# An antibody Fv against a DUF6950 family protein

## The starting interface

The target is a DUF6950 family protein from Martelella limonii, possibly a single domain of it. All structures and binding outcomes here are computational predictions, not measurements.

Target sequence: MAEAERGAPAMMRTTEYVDWKQQWDGVPVVWGESDCTAWAARWVEFATGKKLDLPKWNSRRDAQRLIAEAGSLEALWDEHLAKVGIYQTSEARWGDVGIMNTTVAGPVGGIFSPWAAGFNWRAEDGIRLLSIRPANLIAIWSVGYNPD

Starting Fv: VH: DVQLQESGPSLVKPSQTLSLTCSVTGDSISDDYISWIRKFPGNRLEYMGYVDEGDDYDYNPSLKSRISITRDTSKNQYYLDLNSVTTEDTATYYCANLDFEYWGQGTLVTVSA VL: DIVLTQSPATLSVTPGNSVSLSCRASQSIYYFLHWYQQKSHESPRLLIKAASERASGIPSRFSGSGSGTDFTLSINSVETEDFGMYFCQQLWGENKTFGGGTKLEIK

This is the structural model for those sequences.
Amino acid sequence: MAEAERGAPAMMRTTEYVDWKQQWDGVPVVWGESDCTAWAARWVEFATGKKLDLPKWNSRRDAQRLIAEAGSLEALWDEHLAKVGIYQTSEARWGDVGIMNTTVAGPVGGIFSPWAAGFNWRAEDGIRLLSIRPANLIAIWSVGYNPD
Amino acid sequence: DVQLQESGPSLVKPSQTLSLTCSVTGDSISDDYISWIRKFPGNRLEYMGYVDEGDDYDYNPSLKSRISITRDTSKNQYYLDLNSVTTEDTATYYCANLDFEYWGQGTLVTVSA
Amino acid sequence: DIVLTQSPATLSVTPGNSVSLSCRASQSIYYFLHWYQQKSHESPRLLIKAASERASGIPSRFSGSGSGTDFTLSINSVETEDFGMYFCQQLWGENKTFGGGTKLEIK
């Protein structure tokens, strides 16, 4: 029976992240609302208090069109995150968002978690943990949830 | 609480396949992934790998050609197969959960003729 | 593979004194570092995750610091129960390598 850390609230930023993530358990994937890009956008809004004015998409086809118009998923994210002052970084911190390439889904958006293996993303079957593979890391954006 | 327990043979002959099971009991974690780690004589720890359900896995590159990690979620069991073992595979084998907070007790496997 | 070098190999300390254990990575691993304690005949016990976050139930005398390539585990006012092996592990690379360990023993 482990005792919580004394002096600090039990609702530290790690606990806050876990609670936030858990609200999505059992939520079905709906394009434009809870897919991996929309899910990561919801995190950015929660973590920063900023509002992202994102284009609408209702299907995989809509998402692919938006990606094609921007040139890449990275370019699309870069455009919209820059509007709220969130920029790419070469140094990941937990709570940052990013894009990793995968064999099963291609590029996916997600959140760098405090876990050992590093990256949560919204797959069709739930929130999954993806091990960091540097060769597959496309981009990281500094959200600032876990300041140094 | 979650508890992990390794099981399997304590003695394996060279060139055979070492097969171990990690059983997870206590609280059920539906998306819990299990990693395998081993400790050699002399206190050297080696990460072996993990797998999730989508073939999305990390294996230690030095073991990739002869290791397989699988699971049966209906039994809350995870399996390690290590092919073509040698005496250099003698170690204590551990399973651990996603963030390495829970570890099994470990099982010593000796590879000897 | 990313190599973790722990120093010193052995550290002798009188209970009540404070110590620092070093882990150096051969390349940047950002914050992807865990610290473990392992006593004789026991499984590893996670102490610090993500370089600086104490794991559940770990006493406040343990703290972690560092990022990039240089990491430190600090134990303030060592207690007799703290003696044993300490390992670091990096989780940035595909192969999640461990350091060689530091033995903390009574002086």
């Amino acid at each position: 029976m482990a005792e919580a850390e004394r002096g600090a609230p039990a609702m530290m930023r790690t606990t806050e992240y876990v609670d936030w993530k858990q609200q999505w358990d059992g939520v079905p994937v709906v394009w434009g609302e809870s897919d991996c890009t929309a899910w990561a956008a919801r995190w950015v809004e929660f973590a920063t208090g900023k509002k992202l004015d994102l284009p609408k998409w209702n299907s995989r086809r809509d998402a692919q069109r938006l990606i094609a118009e921007a040139g890449s998923l990275e370019a699309l994210w870069d455009e919209h995150l820059a509007k709220v002052g969130i920029y790419q970084t070469s140094e990941a911190r937990w709570g940052d968002v990013g894009i990793m390439n995968t064999t099963v889904a291609g590029p996916v958006g997600g959140i760098f978690s405090p876990w050992a293996a590093g990256f949560n993303w919204r797959a069709e079957d739930g929130i999954r943990l993806l091990s960091i593979r540097p060769a597959n890391l496309i981009a990281i954006w500094s959200v600032g949830y876990n300041p140094d | 609480d979650v508890q992990l327990q390794e099981s399997g043979p304590s003695l394996v002959k060279p060139s055979q396949t070492l097969s171990l099971t990690c059983s997870v009991t206590g609280d059920s974690i539906s998306d819990d992934y299990i990693s395998w780690i081993r400790k050699f004589p002399g206190n050297r720890l080696e990460y072996m790998g993990y797998v999730d359900e989508g073939d999305d896995y990390d294996y230690n590159p030095s073991l990739k050609s002869r290791i397989s990690i699988t699971r049966d979620t209906s039994k809350n069991q995870y399996y390690l197969d290590l092919n073509s073992v040698t005496t250099e595979d003698t170690a204590t084998y551990y399973c651990a959960n996603l963030d390495f907070e829970y570890w099994g007790q470990g099982t010593l496997v000796t590879v000897s003729a | 593979d990313i190599v973790l070098t722990q120093s010193p190999a052995t550290l002798s300390v009188t209970p009540g004194n404070s110590v620092s254990l070093s882990c150096r990575a051969s390349q940047s691993i950002y914050y992807f570092l865990h610290w473990y304690q392992q006593k004789s005949h026991e499984s590893p016990r996670l102490l610090i995750k993500a370089a600086s976050e104490r794991a559940s139930g770990i006493p406040s005398r343990f703290s972690g610091s560092g990022s990039g390539t240089d990491f430190t585990l600090s134990i303030n006012s060592v207690e007799t129960e703290d003696f044993g092996m300490y390992f670091c592990q990096q989780l940035w690379g595909e192969n999640k390598t461990f350091g060689g360990g530091t033995k903390l023993e009574i002086k």

The heavy chain meets the target's Arg128–Arg133 stretch, with Asp52 paired to Arg128 and Asp56 and Asp58 to Arg133. Light-chain aromatic residues cover the target's Ser90–Trp94 loop, Phe112, Ile132 and Pro134, and both chains reach its Ala116. Numbering runs sequentially along each chain and follows no antibody scheme.

Each step is compared with the reference, the best design up to that point.

## The light-chain face

Light-chain Y30E/F32Y/R54I is expected to reduce affinity. In the reference, Tyr30 lies against target Ser90 and Glu91, Phe32 meets Phe112 and Ile132, and Arg54 has no lasting partner. The variant cannot be placed reliably, so its contacts are unknown, but a glutamate beside target Glu91 could be repelled.

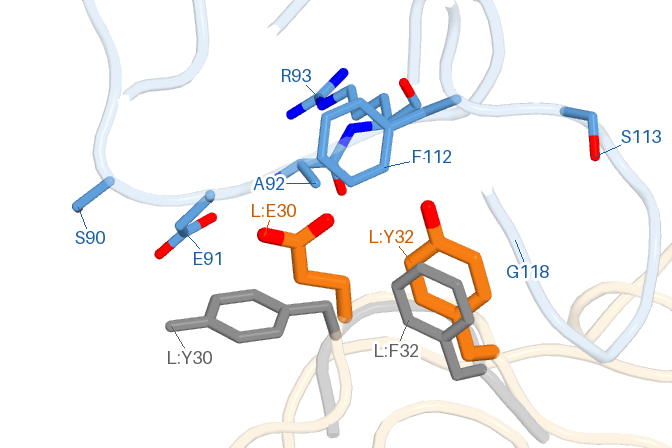
Light-chain Y30E/F32Y is overlaid on the reference pose near target Ser90, Glu91 and Phe112, with old side chains gray, new ones orange and target residues blue. In every panel, a dashed line is a polar contact in that particular model; the description keeps to bonds found in a majority of the models.

The calculation disfavors light-chain Y31V/W92L/K96Y. Tyr31 normally spans target Ala92–Trp94, Trp92 covers Ile132, Pro134 and Leu137, and Lys96 hydrogen-bonds to Ser131 and the Ile132 backbone. No dependable pose emerges, perhaps because valine and leucine cover less surface and tyrosine cannot mimic the lysine amine.

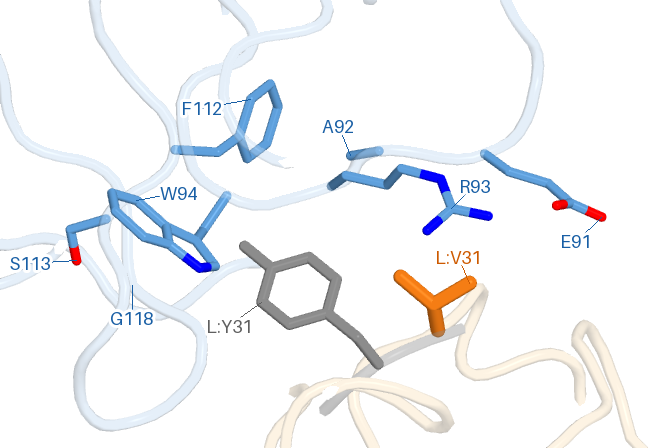
Light-chain Y31V is shown with target Ala92, Arg93, Trp94 and Phe112.

## Around Arg133 and Ala116

Heavy-chain Y57T/D58S with light-chain W92F gives a predicted loss. Tyr57 bonds to target Arg133 through its backbone, which threonine could also do, but serine cannot reproduce the Asp58 salt bridge to that arginine. The smaller ring at 92 may matter too, though the pose is too uncertain to tell.

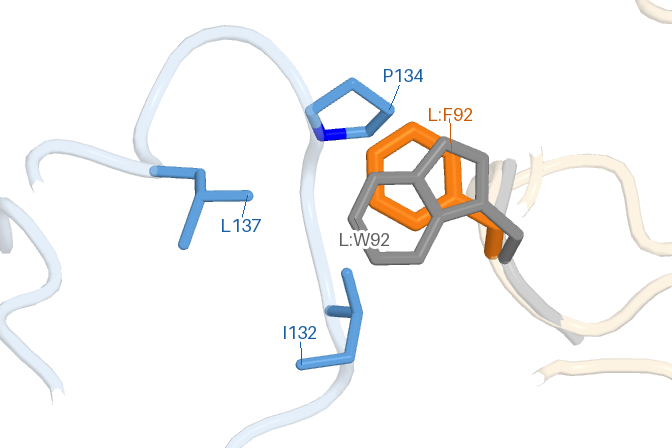
Light-chain W92F is shown with target Ile132, Pro134 and Leu137.

Heavy-chain D56S with light-chain A50F/L91F is predicted to be harmful. Serine removes a charge paired with target Arg133. Ala50 only grazes target Pro114 and Leu91 rests against Ala116, so larger rings might crowd that loop; no reliable model is available to check this.

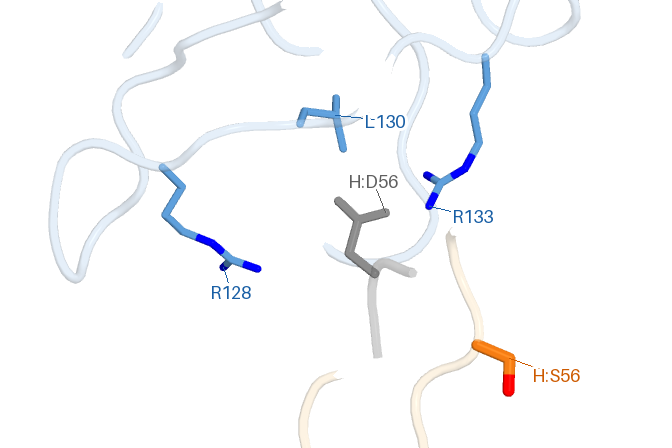
Heavy-chain D56S is overlaid on the reference pose beside target Arg128 and Arg133.

Heavy-chain Y57T/D58L with light-chain W92F is predicted to diminish binding, and its placement is unresolved. Leucine at 58 fares like serine in the same company. It offers neither a charge for target Arg133 nor a hydrogen bond for Ser131, although the shared replacements could also be responsible.

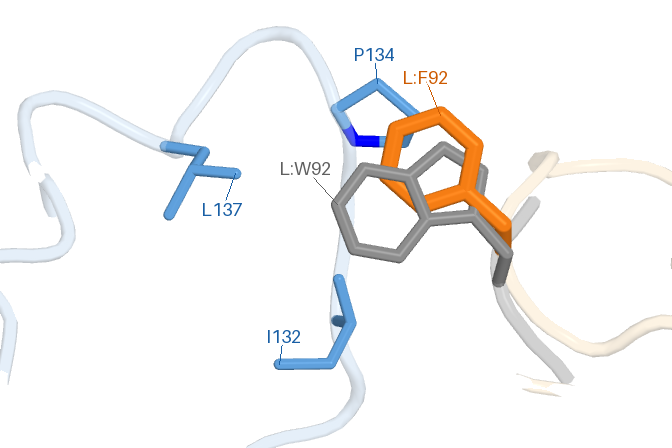
Light-chain W92F appears beside target Ile132, Pro134 and Leu137.

Lower affinity is expected for heavy-chain D58Q with light-chain F32H/H34I. Glutamine can hydrogen-bond but lacks the charge for target Arg133. Histidine puts a polar ring where Phe32 meets target Phe112 and Ile132, and isoleucine reshapes the His34 contact with Ala116. Without a trustworthy pose, each remains a possible cause.

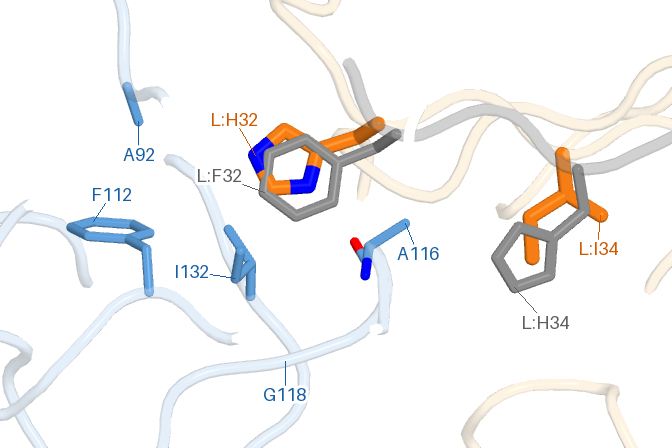
Light-chain F32H/H34I is shown with target Phe112, Ala116 and Ile132.

Heavy-chain Y33M with light-chain L91E/K96S is disfavored by the calculation, which finds no convincing arrangement. Tyr33 only brushes target Arg128 and Leu129. Likelier costs are a carboxylate beside the nonpolar target Ala116 and a serine too short to make the Lys96 hydrogen bonds.

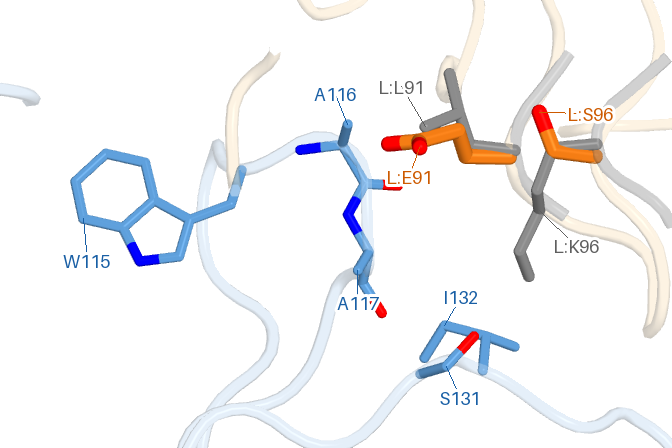
Light-chain L91E/K96S is overlaid on the reference pose near target Ala116, Ser131 and Ile132.

Heavy-chain Y57T/D58L with light-chain Y31F brings a predicted loss and an uncertain pose. Phenylalanine retains the ring beside target Ala92–Trp94 but lacks the hydroxyl that can bond to the Ser113 backbone. The heavy-chain pair is now disfavored with either light-chain partner, which suggests a cost near target Arg133.

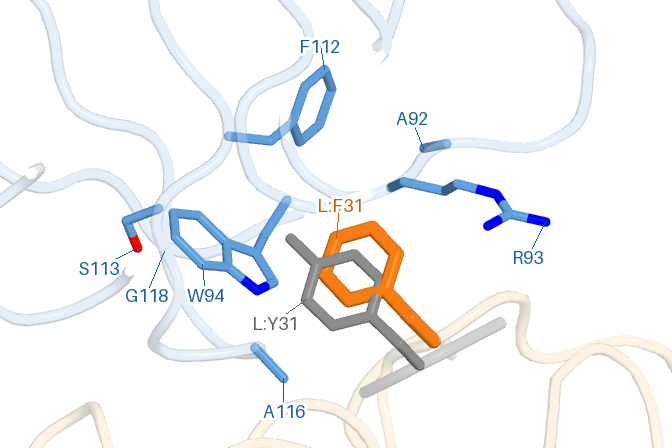
Light-chain Y31F is shown with target Ala92, Arg93, Trp94 and Ser113.

## Along Arg128–Ser131

Heavy-chain D52P with light-chain S56P/L91F is expected to reduce affinity. Proline removes the acid paired with target Arg128, and both prolines constrain their backbones, although Ser56 makes no persistent contact. Phenylalanine may again be too large beside target Ala116, but the variant's position is undetermined.

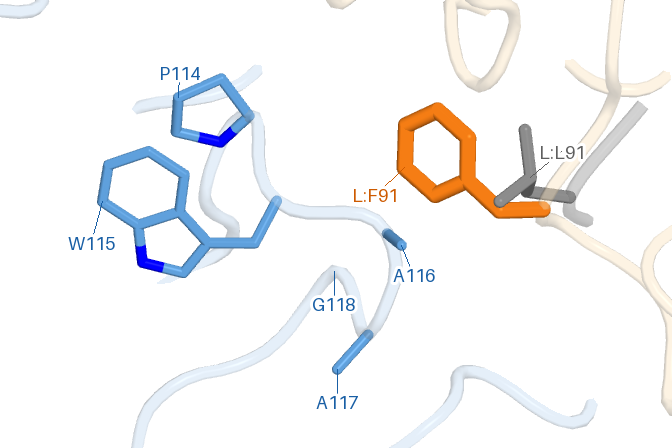
Light-chain L91F is shown with target Pro114–Gly118.

Heavy-chain Y33L/L98I with light-chain R54H is predicted to be harmful. Tyr33 and Leu98 both adjoin target Leu129, while Arg54 has no stable target partner. Changing both hydrophobic shapes may spoil the fit, but the variant has no credible pose and the contacts offer no firm explanation.

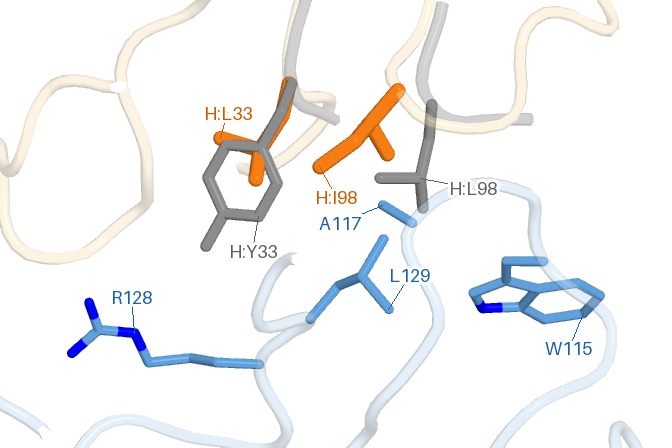
Heavy-chain Y33L/L98I is overlaid on the reference pose near target Ala117, Arg128 and Leu129.

The calculation also disfavors heavy-chain Y50S with light-chain S56I/L91I, leaving the complex poorly defined. Serine gives up the ring lying against target Ser131, and isoleucine at 91 branches closer to the backbone than the leucine facing Ala116. Either could loosen the fit; position 56 has no steady contact to lose.

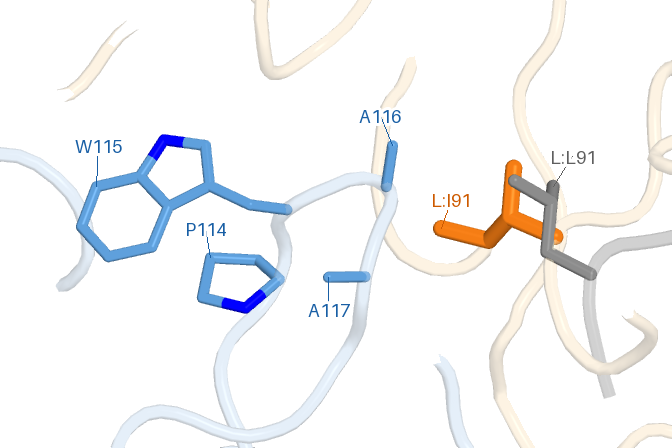
Light-chain L91I is shown with target Pro114–Ala117.

## The Ser90–Trp94 loop and neighboring sites

Heavy-chain Y50F/Y57P with light-chain Y30I is predicted to diminish binding, so the starting design remains the reference. Phenylalanine keeps a ring for target Ser131, but proline lacks an amide hydrogen and may disrupt the backbone bond to Arg133. Isoleucine cannot make Tyr30's hydrogen bond to the target Ser90 backbone. The pose is too doubtful to separate these effects.

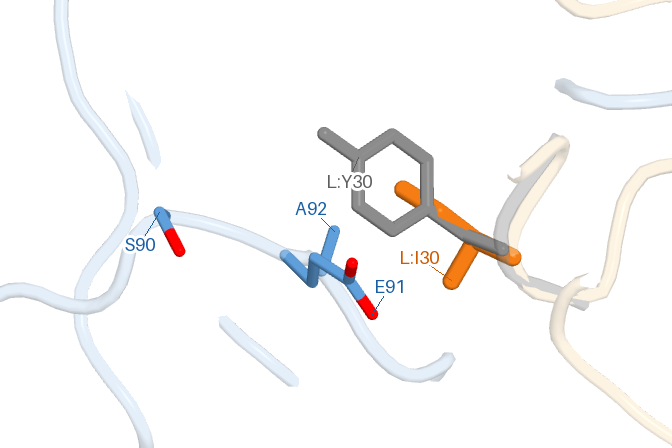
Light-chain Y30I is shown with target Ser90, Glu91 and Ala92.

Heavy-chain F100Y with light-chain Y30M/E53I gives a large predicted gain and becomes the reference. Met30 gives up the Ser90 contacts and instead lies against target Glu91, Ala92 and Ile140. Ile53 trades a hydrogen bond to target Thr14 for close contact with Thr14, Trp94 and Pro114. Light-chain Ser28 gains a hydrogen bond to Glu91, while Lys96 loses its bond to Ser131.

Heavy-chain Tyr100 does not consistently keep the Phe100 contact with target Ala116. The gain therefore plausibly comes from the flexible methionine and the isoleucine burying nonpolar surface, although no replacement is tested alone.

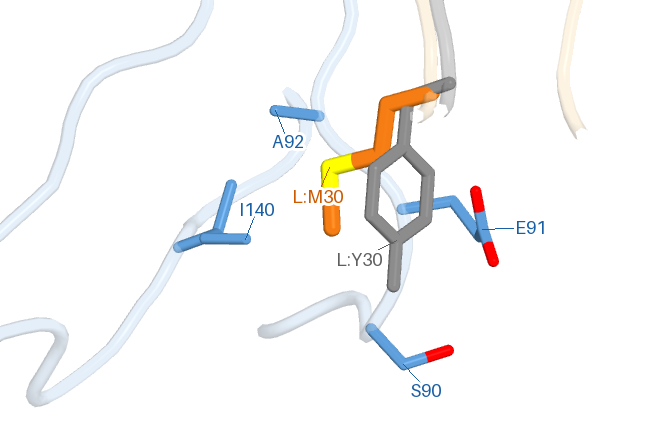
Light-chain Y30M is shown with target Ser90, Glu91, Ala92 and Ile140.

Heavy-chain G54D with light-chain Y31F/W92F is expected to enhance affinity further and is carried forward. Where glycine had no regular partner, Asp54 lies against target Arg128 and forms a salt bridge with it, despite the like charge of nearby Asp125. Phe31 loses the hydrogen bond to the target Ser113 backbone but still touches that residue, Ala92–Trp94 and Phe112. Phe92 keeps Ile132 and Pro134 while releasing Leu137. Heavy-chain Asp56 loses a hydrogen bond to target Thr103, and light-chain Phe32 its contact with Phe112.

The new salt bridge may outweigh these losses. Y31F and W92F were previously disfavored alongside heavy-chain replacements at 57 and 58, so those outcomes may reflect their companions or the different background.

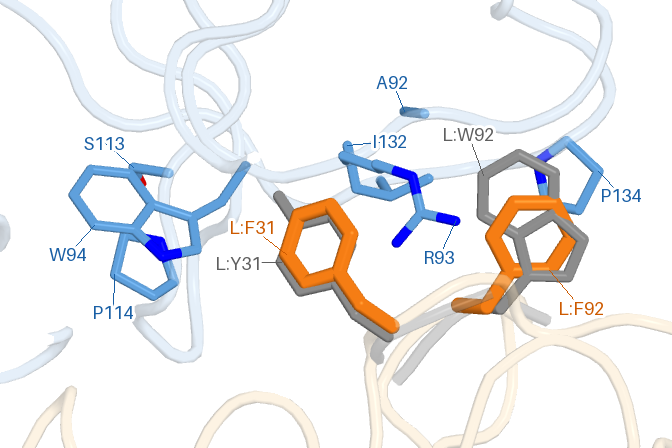
Light-chain Y31F/W92F is shown with target Ala92–Trp94, Ser113, Ile132 and Pro134.

## The resulting complex

The best design combines heavy-chain G54D/F100Y with light-chain Y30M/Y31F/E53I/W92F.

Final Fv: VH: DVQLQESGPSLVKPSQTLSLTCSVTGDSISDDYISWIRKFPGNRLEYMGYVDEDDDYDYNPSLKSRISITRDTSKNQYYLDLNSVTTEDTATYYCANLDYEYWGQGTLVTVSA VL: DIVLTQSPATLSVTPGNSVSLSCRASQSIMFFLHWYQQKSHESPRLLIKAASIRASGIPSRFSGSGSGTDFTLSINSVETEDFGMYFCQQLFGENKTFGGGTKLEIK

It is predicted to bind far better than the start, with moderate confidence in the interface. In this model heavy-chain Tyr100 does reach target Ala116, and Asp54 partners Arg128 in place of Asp52.

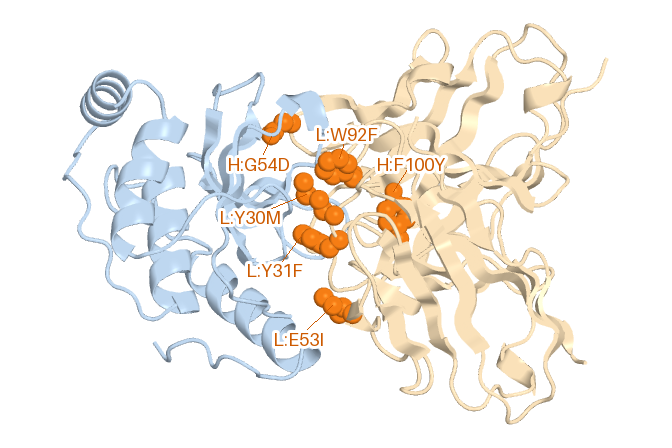
The whole final complex is shown with the target pale blue, the binder pale orange and side chains that differ from the start as orange spheres.

## What this target wants from a binder

The predictions favor hydrophobic light-chain side chains over the target's Glu91–Trp94 loop and adjoining surface: methionine at 30 reaching Ile140, an aromatic ring at 31, and isoleucine at 53 against Trp94 and Pro114. Phenylalanines at light-chain 32 and 92 cover target Ile132, with Phe92 also meeting Pro134. Light-chain Leu91 suits target Ala116, and heavy-chain Tyr33 and Leu98 suit Leu129.

Along target Arg128–Arg133, the predictions favor polar partners: heavy-chain aspartates at 54 and 58 for the arginines, heavy-chain Tyr50 for Ser131, the backbone of heavy-chain 57 for Arg133, and light-chain Lys96 for the Ile132 backbone.

They disfavor combinations that remove acids facing these arginines, put proline at heavy-chain 52 or 57, place glutamate beside target Glu91, or replace light-chain Leu91 or Lys96. These cautions are tentative, because every such variant carries several replacements and lacks a reliable pose.